# A helical minibinder and its interface with a Myb/SANT-like domain

Our starting design is a minibinder of 73 residues that rests its second and third helices against a Myb/SANT-like domain-containing protein from the plant order Lamiales. Every structure and outcome here reflects how a predictive model sees the interface; none comes from the bench.

Target sequence: MMRSSTARNKTKSTRRSWSYEEELVLVSALKELVVRGWKSDKGFMIGYQNFLEQLMIQAIPGTDIRAEPDINSKVHVWKKHHSSLATMLTRSGFGWNDTSNTIIVDDDQVWDNYVKTDINARTMRYKSWPLYNDWCEVFGKD

Starting design: DKLIKEAEKKYAELLKEVEAAKTKKELEKLLDKVHNTMMAIYKKGKTDKQKLKISNMLPDLYIKTRGLILEAN

Here is the predicted structure of the unmutated complex.
């Protein structure tokens, strides 16, 4: 989504919009870090965002994506979404549709009760999460 | 700093090997060697400053070697 100058004047900061292709490159780069052992029980190695930036530049020559704030912000948001989805899927009344990559909720009351405990989830019910399984590989306790 | 000088020396040696490599198979072995060598030094770091300095060298050389593998067909 293109940022407008009006929105910028009214907010503290405007996050960069990522295309799906950019997201695929980022999640692939994160998986490479995991496979290479650059993630421990205590998190990724110090400086890993700079490494992700260089992988992004190699895959998308000319990209304006930078470790700070772009990659750092995106990974933070992804961790929050993964945490909410993983938690939902441990609960009665929630399921997963592997074809559409969407959550299945038994009824509105199940949903309303969950959102009381997880405000991050309030906008997540009807969205597709095609990267959820990738996030499990990267962030997973799964 | 002794650890940083070790890292710089290893970086320079590995860069020469990468630039001299003639085949994709040689480059693939070097990618593993670059990673393993720099990560072993990274793990010796006692401060975040040392670790950060080493991890800034790794992307440069690792990415260069990866790029050469892609070009090698």

Let's walk across the site. At one end, the binder's Tyr42, Asp48, Lys51, Leu52 and Ser55 gather around a target loop carrying Met45 and Ile46. In the middle, the binder's His35, Met39 and Leu58 lie against target Trp38, while Pro59 meets target Phe51. At the other end, the binder's Asp32 pairs with target Arg36, and Tyr62, Ile63 and Arg66 cover a helical surface that includes target Glu32, Leu55 and Gln58.

Each variant is built on the running best and compared with it. All replacements are in the binder, and I'll say so whenever a residue belongs to the target.

## Around the target's Ile46 loop

We begin with tyrosine in place of Leu31 and lysine in place of Leu52. Predicted affinity is far lower, and the binder has no reliable placement. Leu31, on helix 2, only grazes target Arg36, while Leu52, on helix 3, sits against target Ile46. A charge beside that greasy side chain may be costly, though the bulky tyrosine could also be responsible.

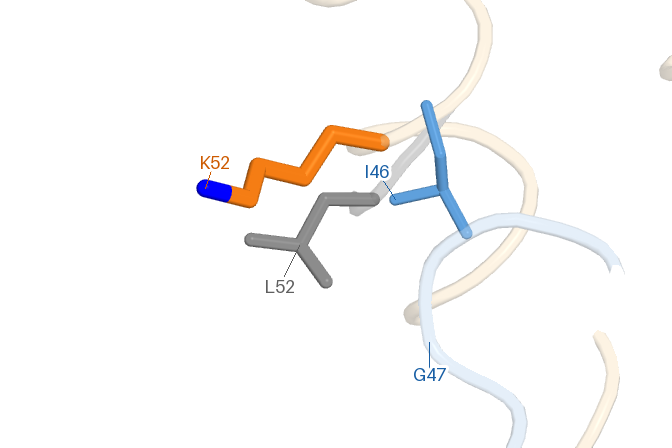
Lysine (orange) in place of Leu52 (gray), with target Ile46 and Gly47 in blue. These views use one predicted model apiece and draw its polar contacts as dashes; the text counts only contacts that most of the models share.

Next, take glutamate in place of Asp48 and lysine in place of Leu58, both on helix 3. This variant has lower predicted affinity. Glutamate loses the aspartate's contact with target Ile46. Lysine still lies against target Trp38, but may cover the ring less well than a branched, nonpolar leucine. Farther away, Tyr62 stops packing against target Glu32, as does Ile63 against target Gln58.

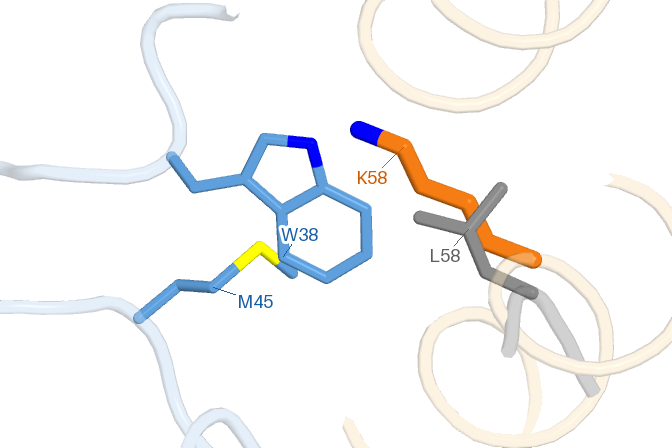
Lysine in place of Leu58, shown with target Trp38 and Met45.

With serine in place of Asp48 and proline in place of Gly67, predicted affinity is much lower. Originally, Asp48 touches target Ile46 and Gly67 just brushes target Gln58; now no convincing complex forms in the model. Proline lacks the backbone hydrogen that a helix uses, so it may distort helix 3, but we can't separate its effect from the serine's.

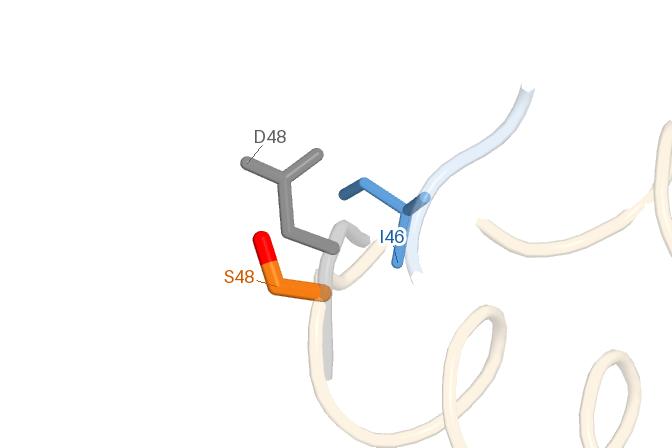
Serine in place of Asp48, shown with target Ile46.

## The target's Phe51 and the charged patch beside it

Now consider valine in place of Tyr42 and histidine in place of Pro59. The pair gives far lower predicted affinity and an uncertain docking. Tyr42, on helix 2, leans on target Met45 and hydrogen-bonds to the backbone of target Ile46, a bond that valine's side chain cannot make. Histidine may also be too large for the spot where Pro59 meets target Phe51.

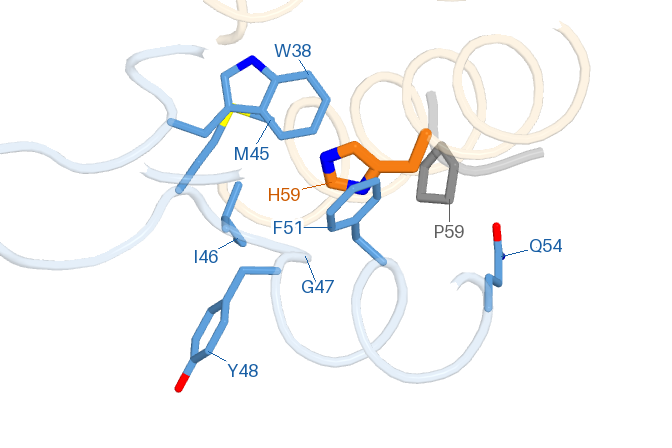
Histidine in place of Pro59, with target residues including Trp38, Phe51 and Gln54.

What about tryptophan in place of Tyr62 and valine in place of Arg66? Predicted affinity comes out far lower, with no dependable arrangement to inspect. Tyr62 hydrogen-bonds to target Glu32 and Arg36 and touches target Phe51. A turn along helix 3, Arg66 forms a salt bridge with target Glu32, lies along target Leu55 and hydrogen-bonds to target Gln58. Losing the hydroxyl and the arginine together plausibly unravels this polar network.

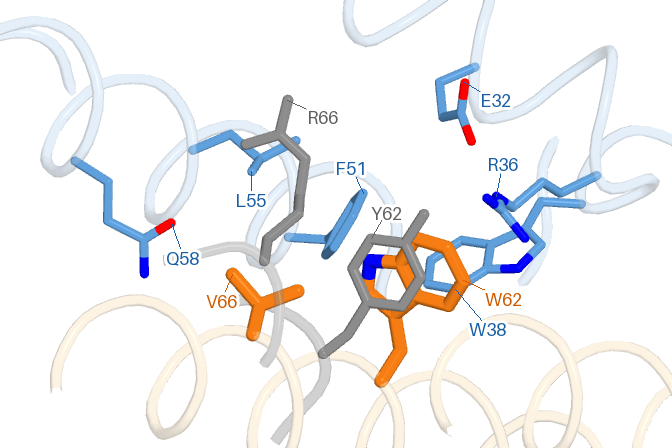
Tryptophan in place of Tyr62 and valine in place of Arg66, with target Glu32, Arg36, Phe51 and Leu55.

Tyrosine in place of Leu31 returns, now with leucine in place of Asp48, and predicted affinity is far lower. The original residues lie by target Arg36 and Ile46 respectively; the new ones can't be placed with confidence. Both variants carrying Tyr31 fare badly, which casts suspicion on a large ring there without isolating it.

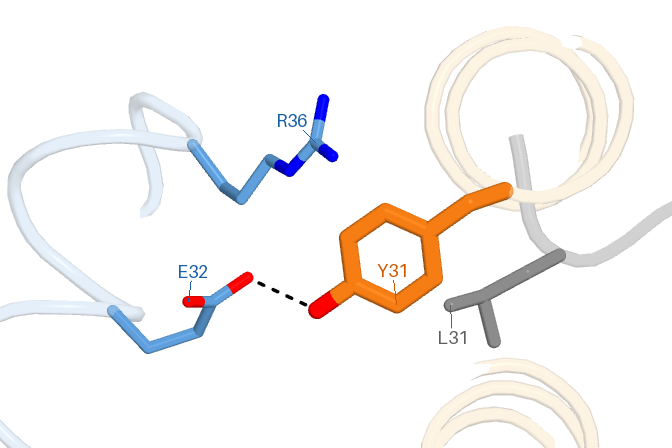
Tyrosine in place of Leu31, shown with target Glu32 and Arg36.

Put isoleucine in place of Asp32 and proline in place of Arg66, and we get much lower predicted affinity. The model finds no settled fit. Neither new residue can keep its predecessor's salt bridge, to target Arg36 and Glu32 respectively, and proline may also bend helix 3.

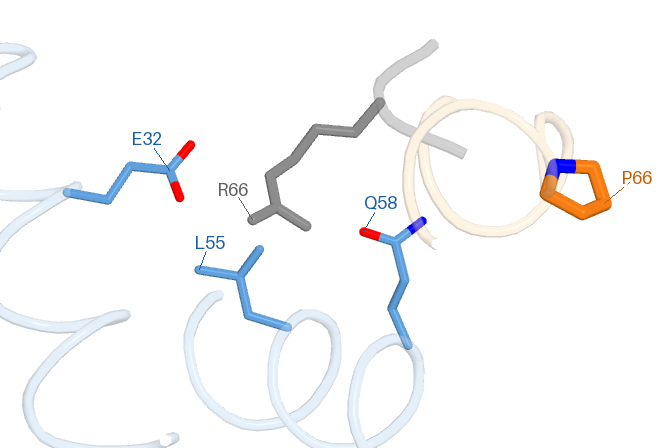
Proline in place of Arg66, overlaid on the earlier design's pose, with target Glu32, Leu55 and Gln58.

For asparagine in place of Ile63 and aspartate in place of Arg66, predicted affinity is also far lower, and the binding geometry is unresolved. Ile63 nestles against target Gln54, Leu55 and Gln58, where asparagine would offer less nonpolar surface. Aspartate would bring a negative charge near target Glu32, so repulsion may add to the cost.

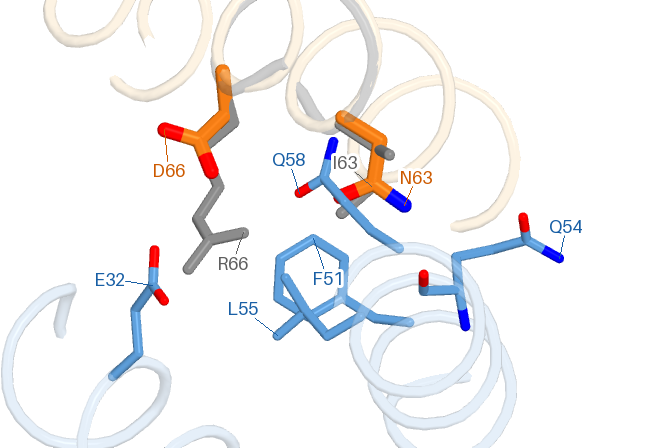
Asparagine in place of Ile63 and aspartate in place of Arg66, overlaid on the earlier pose, with target Glu32, Gln54, Leu55 and Gln58.

## The target's Arg36 and Glu32

Isoleucine in place of Asp32, combined with glycine in place of Pro59, leaves predicted affinity far lower. No trustworthy complex emerges. Isoleucine removes the charge that pairs with target Arg36. Glycine offers no side chain to target Phe51, and its flexibility may loosen helix 3. Either could matter.

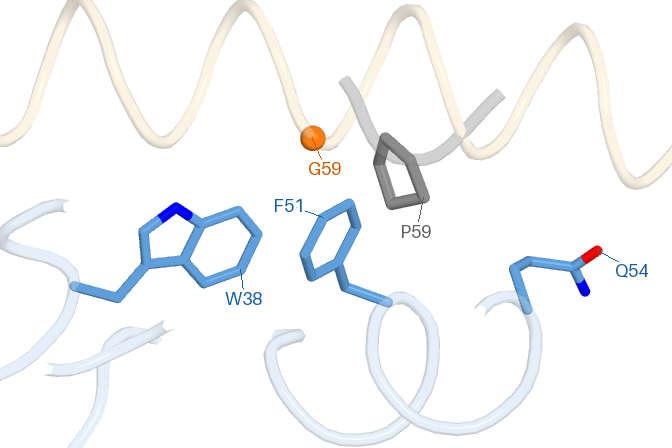
Glycine in place of Pro59, shown with target Trp38, Phe51 and Gln54.

Here is proline in place of Asp32, with asparagine in place of Asp48. Predicted affinity is lower. Asparagine keeps the contact with target Ile46, whereas proline gives up the salt bridge to target Arg36 and finds no lasting partner. That points toward position 32, through the missing charge or strain in helix 2.

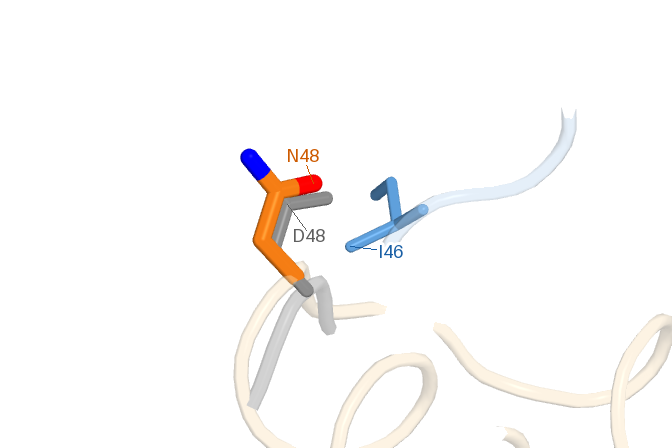
Asparagine in place of Asp48, shown with target Ile46.

When we put methionine in place of Tyr62 and phenylalanine in place of Arg66, predicted affinity ends up much lower, and the binder's position becomes doubtful. These side chains might seem suited to target Phe51 and Leu55. Yet neither can supply the former hydrogen bonds to target Glu32, Arg36 and Gln58, so they may cover polar groups without satisfying them.

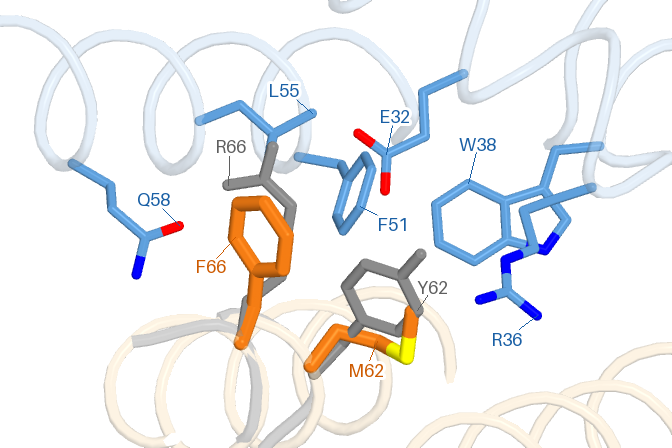
Methionine in place of Tyr62 and phenylalanine in place of Arg66, overlaid on the earlier pose, with target Glu32, Arg36, Phe51 and Gln58.

Glutamine in place of Leu31 and lysine in place of Arg66 together yield lower predicted affinity. Glutamine turns a glancing contact with target Arg36 into a hydrogen bond. Lysine preserves the salt bridge to target Glu32 and the packing against target Leu55, but drops the hydrogen bond to target Gln58. Perhaps that bond matters, although Gln31 could carry a cost of its own.

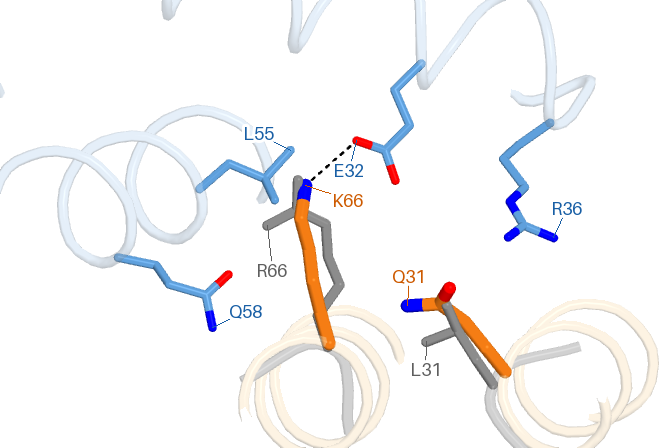
Glutamine in place of Leu31 and lysine in place of Arg66, with target Glu32, Arg36, Leu55 and Gln58.

Try lysine in place of Leu52 with glutamine in place of Arg66. Predicted affinity is far lower, and there are no new contacts we can trust. Glutamine cannot form the salt bridge to target Glu32, and lysine again replaces a hydrophobic partner of target Ile46. Both Lys52 variants suffer heavily, suggesting that the loop prefers leucine there.

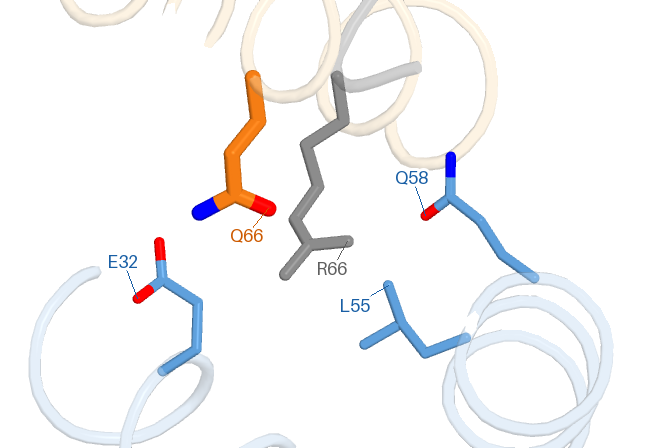
Glutamine in place of Arg66, shown with target Glu32, Leu55 and Gln58.

## The target's aromatic center and Gln58 edge

With isoleucine in place of Lys51 and isoleucine in place of Tyr62, we see lower predicted affinity. Ile51 still touches target Ile46, and Ile62 still touches target Phe51, but the tyrosine's hydrogen bonds and packing with target Glu32 and Arg36 vanish. Elsewhere, His35 loses its bond to the backbone of target Arg36, Met39 leaves target Met45, and Asp48 leaves target Ile46. The tyrosine may help seat the whole binder. Our running best is still the starting design.

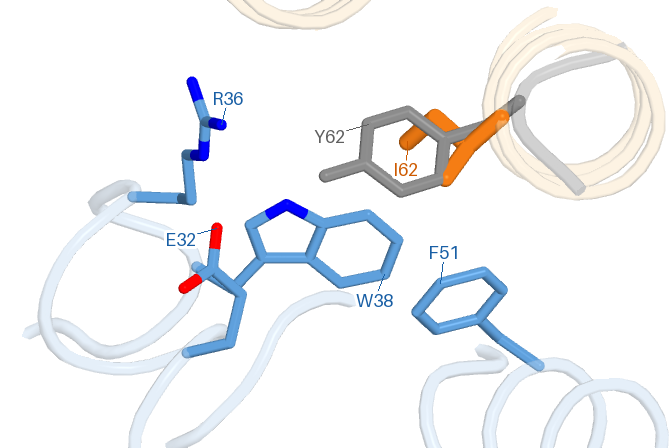
Isoleucine in place of Tyr62, shown with target Glu32, Arg36, Trp38 and Phe51.

Now take alanine in place of Pro59 and alanine in place of Glu71. Predicted affinity is higher, and both replacements enter the running best. Ala59 meets target Phe51 as proline did, position 71 has no consistent target partner before or after, and Ile63 loses its packing against target Gln58. So the contacts don't explain the gain. Alanine may make helix 3 more regular while remaining small enough to fit, but neither replacement is tested alone.

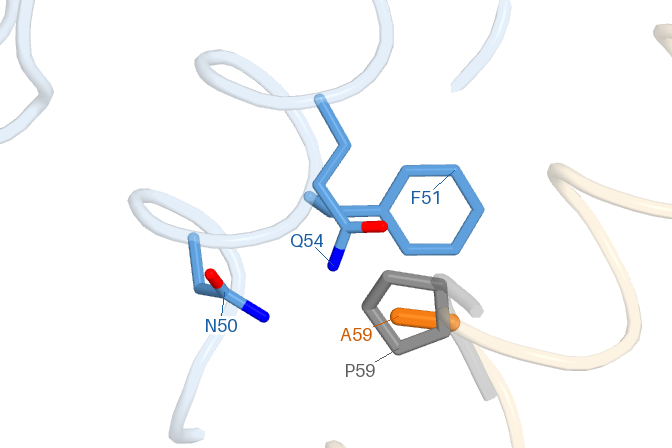
Alanine in place of Pro59, shown with target Asn50, Phe51 and Gln54.

On that background come tryptophan in place of Ile63 and asparagine in place of Arg66. The result is far lower predicted affinity, with no credible docking, so neither is kept. In the running best, Ile63 fits against target Phe51, Gln54 and Leu55, where tryptophan may be too bulky. Asparagine also lacks the charge and reach that arginine brings to target Glu32.

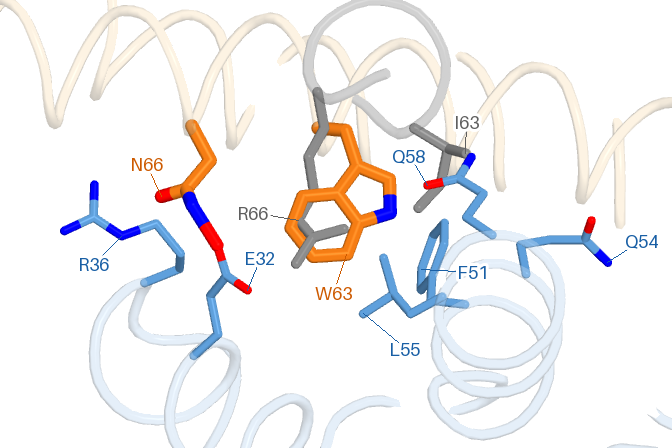
Tryptophan in place of Ile63 and asparagine in place of Arg66, with target Glu32, Phe51, Gln54 and Leu55.

What about asparagine in place of His35 and serine in place of Arg66? Predicted affinity is higher, and this variant becomes the running best. On helix 2, Asn35 keeps histidine's packing against target Arg36 and the bond to its backbone. It also hydrogen-bonds to target Trp38, as histidine does in the starting design but not after the alanine replacements. Leu31 now settles against target Arg36 too.

Ser66 gives up target Glu32 and Leu55 while retaining the hydrogen bond to target Gln58. The salt bridge is therefore dispensable in this setting, though we can't say which replacement brings the gain.

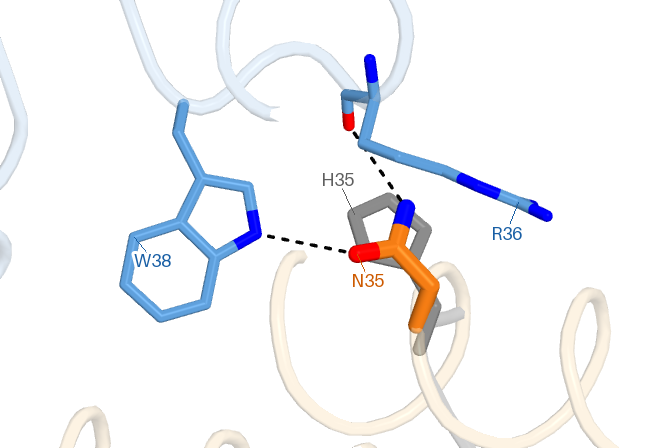
Asparagine in place of His35, shown with target Arg36 and Trp38.

## The whole interface

The best design overall carries Asn35, Ala59, Ser66 and Ala71. Its predicted affinity is far higher than the starting design's, and its interface is modelled with confidence.

Its sequence is: DKLIKEAEKKYAELLKEVEAAKTKKELEKLLDKVNNTMMAIYKKGKTDKQKLKISNMLADLYIKTSGLILAAN

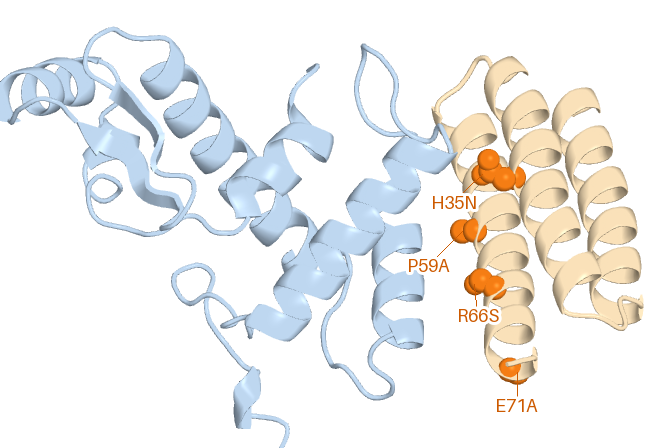
The final complex, with the target pale blue, the binder pale orange and the side chains that differ from the start as orange spheres.

So what does this target want? The predictions favor nonpolar cover for its loop and aromatic center: Leu52 against target Ile46, Met39 and Leu58 against target Trp38, and Ile63 against target Phe51 and Leu55. At binder position 59, they favor a small side chain that suits a helix.

Around that core, they favor well-placed polar groups. Asp32 supplies a negative charge for target Arg36, and Asn35 links the backbone of that arginine with target Trp38. Tyrosines combine packing with hydrogen bonding, Tyr42 at the target loop and Tyr62 at target Glu32 and Arg36. At position 66, a small polar residue that reaches target Gln58 is enough, at least alongside Asn35.

The predictions argue against lysine at binder positions 52 and 58, large rings at 31, 59 and 63, new prolines or glycines within the helices, and giving up Asp32 or either interface tyrosine. Because every variant carries paired replacements, each of these preferences remains an inference.